Client: The target is a WYL domain-containing protein from an unclassified Paenibacillus.

Target sequence: MNKYIGRVVEIIYLDRLGKVTQRKIEVRAIKGRVVRAYCLQQRAPRVFVIDRILAVAPIHFKAAAYR

Starting antibody Fv, each chain numbered sequentially: VH: EVQLQESGPGLVKPSQSLSLTCTVTGYSITGGSAWNWLRQLPGNKLEWMGYITSEGKTGYNPSLKRRISITRDTSKNQFFLQLNSVTTEDTATYYCAREIYNFNGFIDYWGQGTSVTVSS VL: DIQMTQTTSSLSASLGDRVTISCRASQDVAELVNWYQQKPDGTVKLLIYYADNLHSGVPSRFSGSGSGTDYSLTISNLDQDDIATYFCQQSFSTSLTFGGGTKLEIK

Consultant: Every structure and outcome here is computed, and none is measured.

Client: What does HC E55->D + HC K57->N do?

Consultant: HC E55 forms a salt bridge with target K19, and HC K57 grazes target L17. The prediction is essentially unchanged, so the starting design remains the template. HC D55 keeps the bridge and HC N57 makes no lasting contact, suggesting that a shorter acid can serve here.

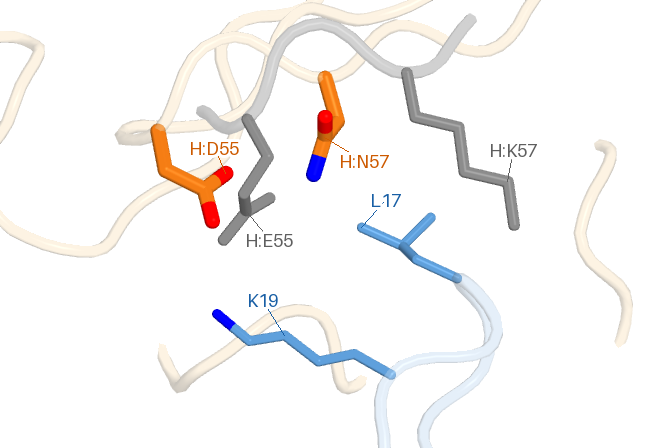
HC E55->D + HC K57->N near target L17 and K19, with old side chains gray, new ones orange and target residues blue. In every panel, a dashed line is a polar contact in that particular model; the text goes by what most predictions agree on, which may be fewer bonds.

Client: How about HC N104->Y + LC T94->W?

Consultant: HC N104 hydrogen-bonds to target Y13 and R52, while LC T94 makes backbone hydrogen bonds with target R16. This candidate comes out behind in the prediction. It has no reliable pose; large rings may crowd these polar sites, but either edit could be responsible.

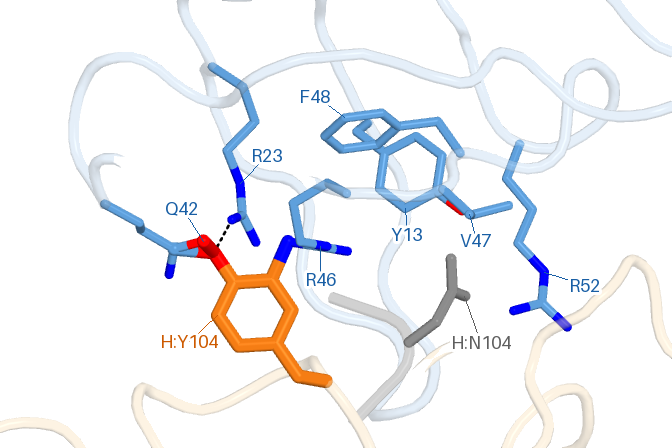
HC N104->Y with target Y13, R46 and R52.

Client: And HC Y51->E + LC S93->T?

Consultant: HC Y51 rests against target L17, and LC S93 just reaches target R16. The pair is predicted to be severely damaging. No dependable placement emerges. A carboxylate is a poor partner for leucine, which may explain it, though the edits are not separated.

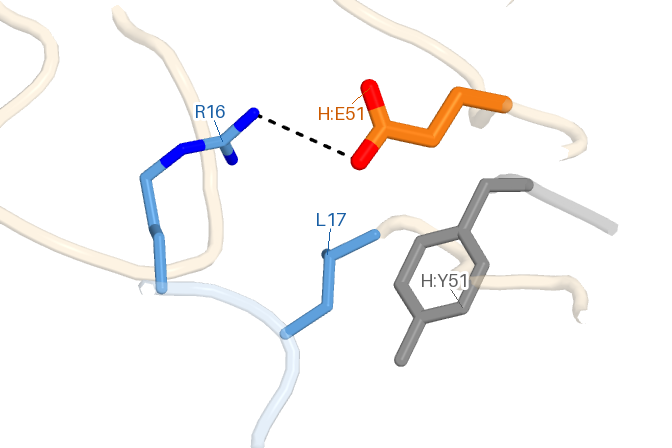
HC Y51->E beside target R16 and L17.

Client: What happens with HC T53->A + HC E55->L?

Consultant: HC T53 brushes target L17, and HC E55 pairs with target K19. By the model, this candidate is less likely to bind. Its pose is uncertain. Leucine cannot keep the salt bridge that aspartate preserves, a plausible cost, although the alanine may contribute.

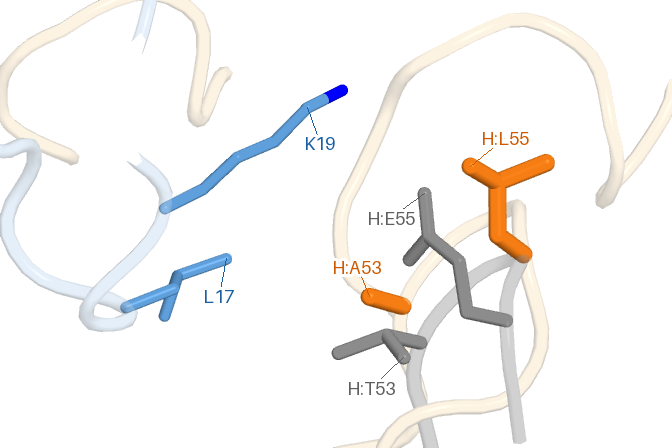
HC T53->A + HC E55->L near target L17 and K19.

Client: What of HC S54->R + HC N104->A?

Consultant: HC S54 has no consistent contact, whereas HC N104 bonds to target Y13 and R52. These edits are expected to reduce affinity sharply. The model cannot settle on a pose. Alanine gives up side-chain hydrogen bonding and arginine adds positive charge near a basic surface, so both are suspects.

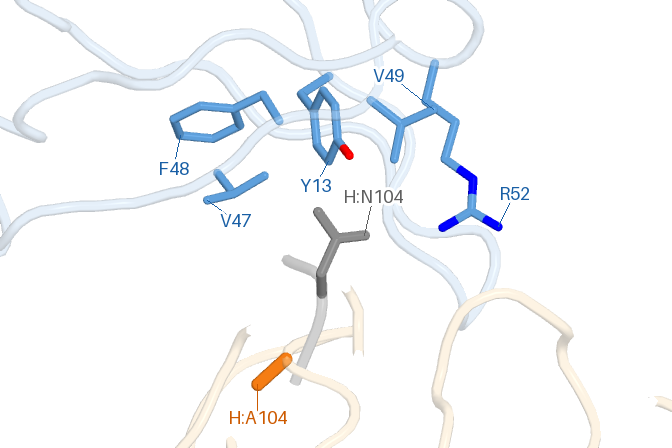
HC N104->A laid onto the earlier pose, with target Y13, F48 and R52.

Client: What about HC E99->W alone?

Consultant: HC E99, in CDR-H3, makes a salt bridge with target R16. The edit is predicted to impair binding greatly. No trustworthy pose remains, probably because tryptophan removes the arginine's charge partner and needs much more room.

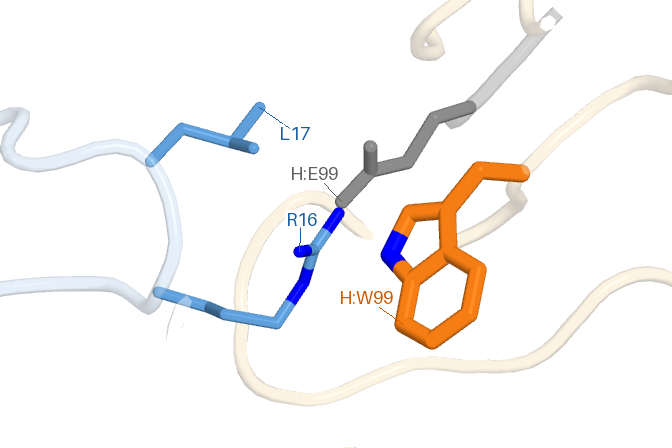
HC E99->W with target R16 and L17.

Client: How does HC A34->Q + HC S54->Y fare?

Consultant: HC A34 lightly touches target L17, and HC S54 holds nothing steadily. The candidate falls behind in the prediction. HC Q34 now presses against L17 and HC Y54 skims target K19, but these added contacts do not explain the loss.

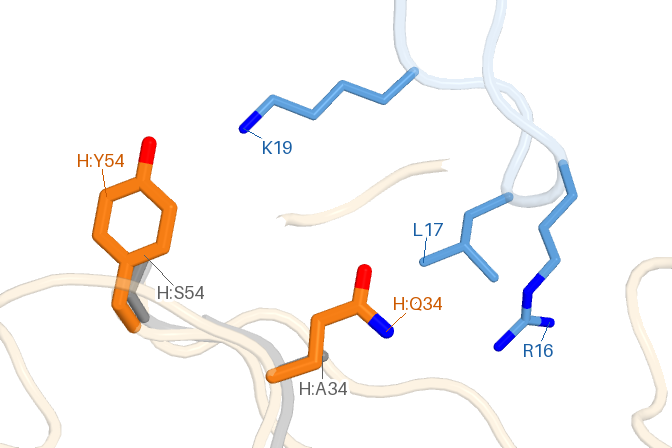
HC A34->Q + HC S54->Y near target R16, L17 and K19, with the old binder laid onto the new pose.

Client: And HC F103->L + LC S93->P?

Consultant: HC F103 lies against target R23, Q42, R46 and F48, while LC S93 grazes target R16. This candidate is far less likely to bind, by the model. Its placement is unresolved. Proline might distort CDR-L3 where its neighbours make backbone hydrogen bonds, but the leucine's share is unknown.

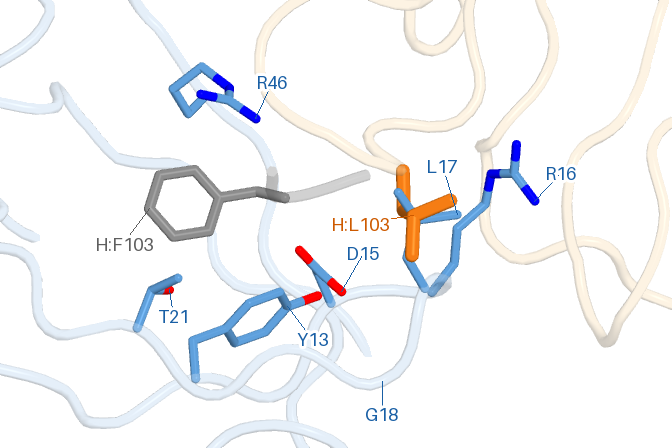
HC F103->L laid onto the earlier pose, with target Y13, D15, R16 and R46.

Client: What does HC T53->R do?

Consultant: HC T53 makes only glancing contact with target L17. Arginine here is predicted to be highly damaging. There is no reliable pose to inspect, but a long, positive side chain may fit badly so near target K19.

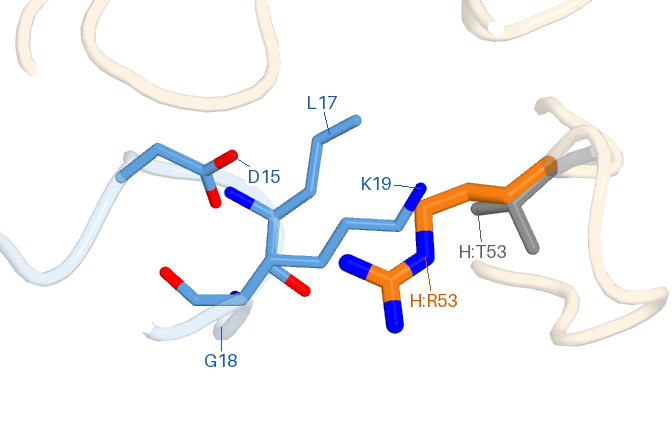
HC T53->R laid onto the earlier pose, with target D15, L17 and K19.

Client: How about HC N104->D?

Consultant: HC N104 sits against target Y13 and hydrogen-bonds to it and to target R52. The edit is expected to enhance affinity, and this candidate becomes the template. HC D104 forms a salt bridge with R52. Aspartate adds charge at nearly the same size, which probably suits this basic patch; neither tyrosine nor alanine offers that.

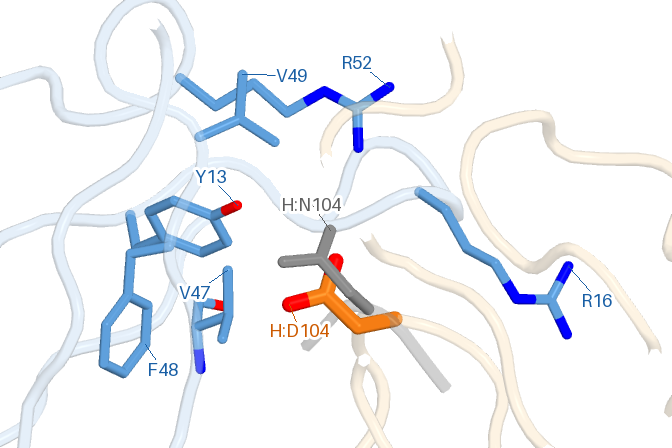
HC N104->D with target Y13, R16 and R52.

Client: What happens with HC N102->D + LC Y50->H?

Consultant: HC N102 barely reaches target D15, and LC Y50 leans on target R46 and V47. The pair comes out ahead in the prediction, and both edits join the template. HC D102 contacts target R23, with a backbone hydrogen bond, and also bonds to target Q42. LC H50 still rests on V47 and now hydrogen-bonds to its backbone. The added polar pairing likely helps, though neither edit can claim the credit alone.

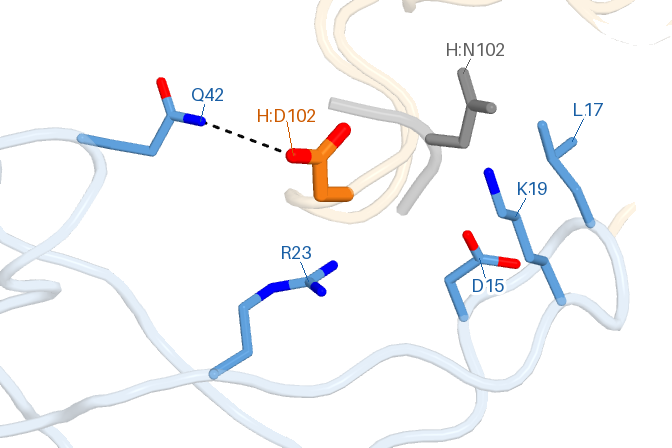
HC N102->D with target D15, K19, R23 and Q42.

Client: And HC F103->G + LC N53->D?

Consultant: In this template HC F103 lies on target Q42 and R46, and LC N53 on target P45. The combination is predicted to impair binding. HC G103 makes only faint contacts, while LC D53 keeps P45 and gains a salt bridge with target R36. However, the hydrogen bonds from HC D102 to Q42 and LC H50 to target V47 disappear, which may outweigh that gain.

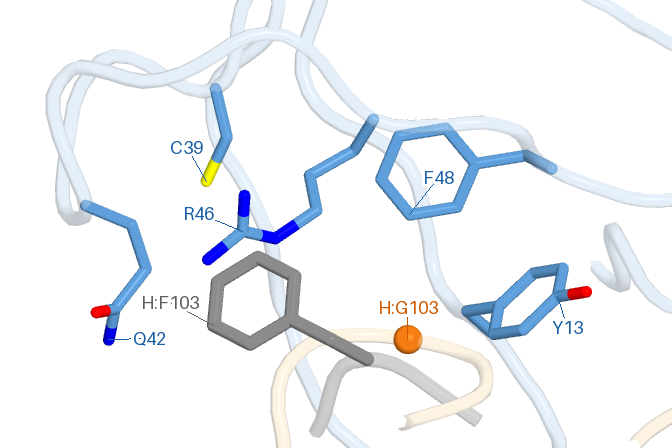
HC F103->G with target Q42, R46 and F48.

Client: What of HC Y51->I + HC D104->G?

Consultant: HC Y51 sits against target L17, and HC D104 now hydrogen-bonds to target Y13. The model makes this candidate much less likely to bind. HC I51 still meets L17, but HC G104 only skims target R16. HC Y101 and HC F103 pick up packing, apparently too little to compensate. Losing the acid is a plausible cause, though losing the tyrosine may matter too.

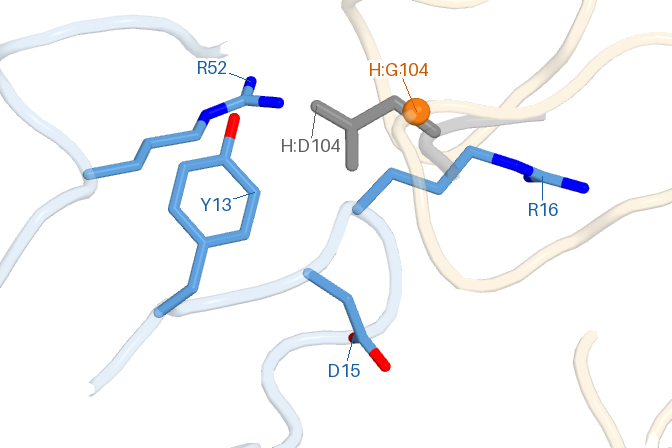
HC D104->G with target Y13, R16 and R52.

Client: How does HC F103->G + LC F92->Y fare?

Consultant: HC F103 rests on target Q42 and R46. LC F92 lies against target R33, V49 and R52, with a backbone hydrogen bond to R52. The pair is predicted to be advantageous, and both edits enter the template. LC Y92 keeps those contacts and adds a hydrogen bond to R33, presumably through its hydroxyl. HC G103 only grazes target D15, R16 and L17. Since glycine appears in both a gain and a loss, the phenylalanine seems dispensable here, but removing it is not shown to help.

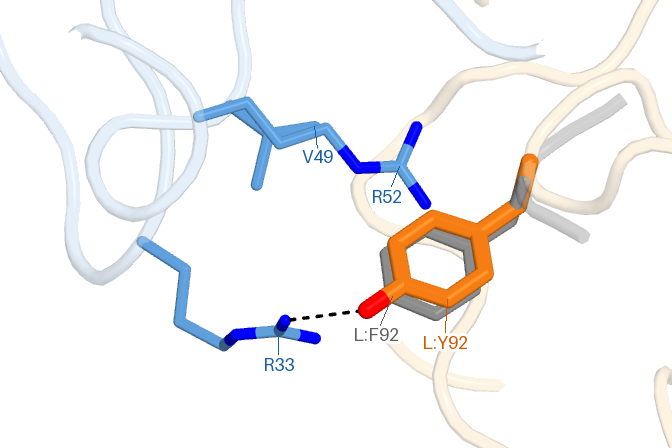
LC F92->Y with target R33, V49 and R52.

Client: What about HC A34->V + LC N53->D?

Consultant: HC A34 brushes target L17, and LC N53 sits on target P45. A large reduction in affinity is expected. HC V34 packs against L17 and LC D53 bridges to target R36, but the pose shifts. LC Y49 and LC H50 lose their hydrogen bonds to the backbone of target P45 and V47, and LC L32 leaves V47. Both candidates with LC D53 lose the V47 bond, hinting that this acid pulls the loop out of place, though it is never tested alone.

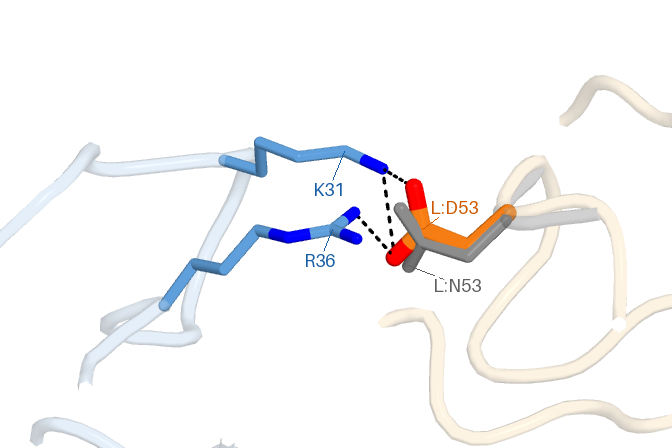
LC N53->D near target K31 and R36, with the old binder laid onto the new pose.

Client: And LC E31->R + LC S91->Q?

Consultant: LC E31 forms a salt bridge with target R36, and LC S91 just touches target R16. The candidate comes out far behind in the prediction. LC R31 puts a positive charge beside R36, while LC Q91 still only grazes R16. CDR-H3 contacts also rearrange, with HC D104 losing a bridge to target R46. Trading attraction for repulsion is the likeliest cause, though it is not isolated.

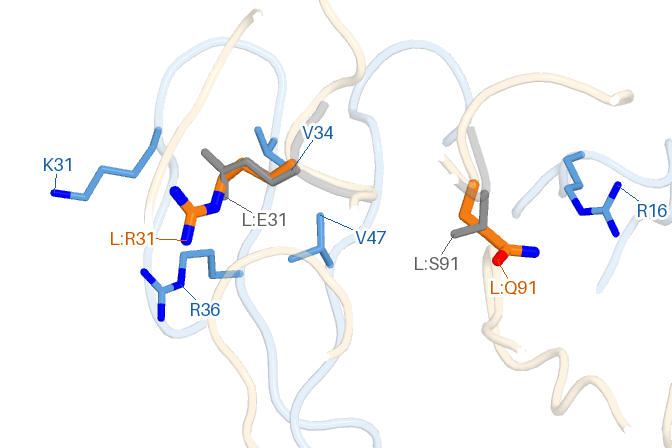
LC E31->R + LC S91->Q with target R16, K31 and R36.

Client: What does LC S93->W do?

Consultant: LC S93 has only marginal contact with target R16. Tryptophan is predicted to be damaging, so the template stays. LC W93 touches R16 just as lightly, and the contacts offer no explanation.

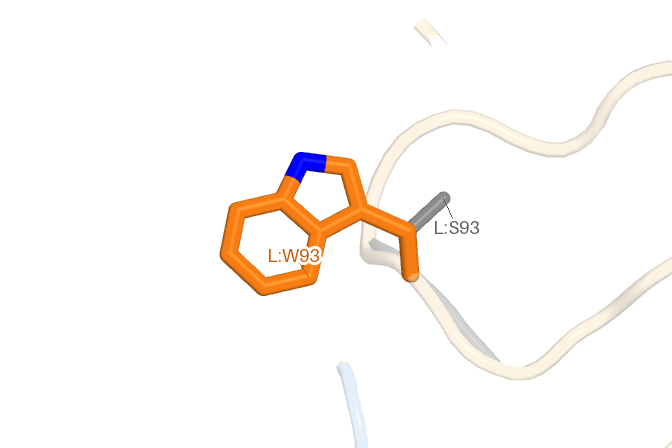
LC S93->W, with no target residue close enough to be drawn.

Client: Which design is best overall?

Consultant: The template carrying HC N102->D + HC F103->G + HC N104->D + LC Y50->H + LC F92->Y. It is far more likely to bind than the starting design, by the model, and its interface is confidently predicted.

Final sequence: VH: EVQLQESGPGLVKPSQSLSLTCTVTGYSITGGSAWNWLRQLPGNKLEWMGYITSEGKTGYNPSLKRRISITRDTSKNQFFLQLNSVTTEDTATYYCAREIYDGDGFIDYWGQGTSVTVSS VL: DIQMTQTTSSLSASLGDRVTISCRASQDVAELVNWYQQKPDGTVKLLIYHADNLHSGVPSRFSGSGSGTDYSLTISNLDQDDIATYFCQQSYSTSLTFGGGTKLEIK

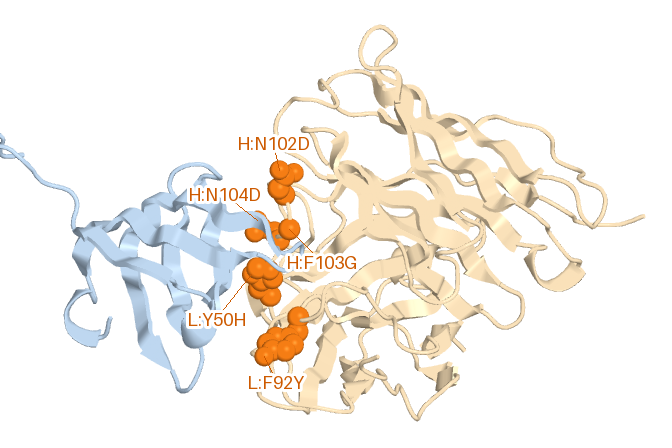
The whole final complex, with the target pale blue, the binder pale orange and side chains that differ from the start as orange spheres.

Client: So what does this target want from a binder?

Consultant: The predictions favor well-placed acids facing its basic residues. In the final model, HC E99 pairs with target R16, HC E55 and HC D102 with target K19, and HC D104 with target R23 and R46. LC D28 meets target R33, while LC E31 and LC D52 meet target R36. The CDR-H3 aspartates change partners between models, so their charge is a safer lesson than any exact pairing.

They also favor rings that combine packing with hydrogen bonding: LC Y92 against target R33, V49 and R52, LC Y49 and LC H50 along target P45 to V47, and HC Y101 at target Q22, R23 and Q42. HC Y51 covers target L17, LC L32 supplies a hydrophobic partner for target V47, and LC T94 holds target R16 through backbone bonds.

They disfavor arginine at HC 53 and tryptophan at HC 99 or LC 93. Paired edits also argue, less firmly, against reversing the charge at LC 31, dropping the acid at HC 55 or HC 104, replacing HC Y51 and enlarging HC A34. Even an extra acid, as at LC 53, looks unhelpful when its salt bridge comes with the loss of hydrogen bonds to the target's backbone.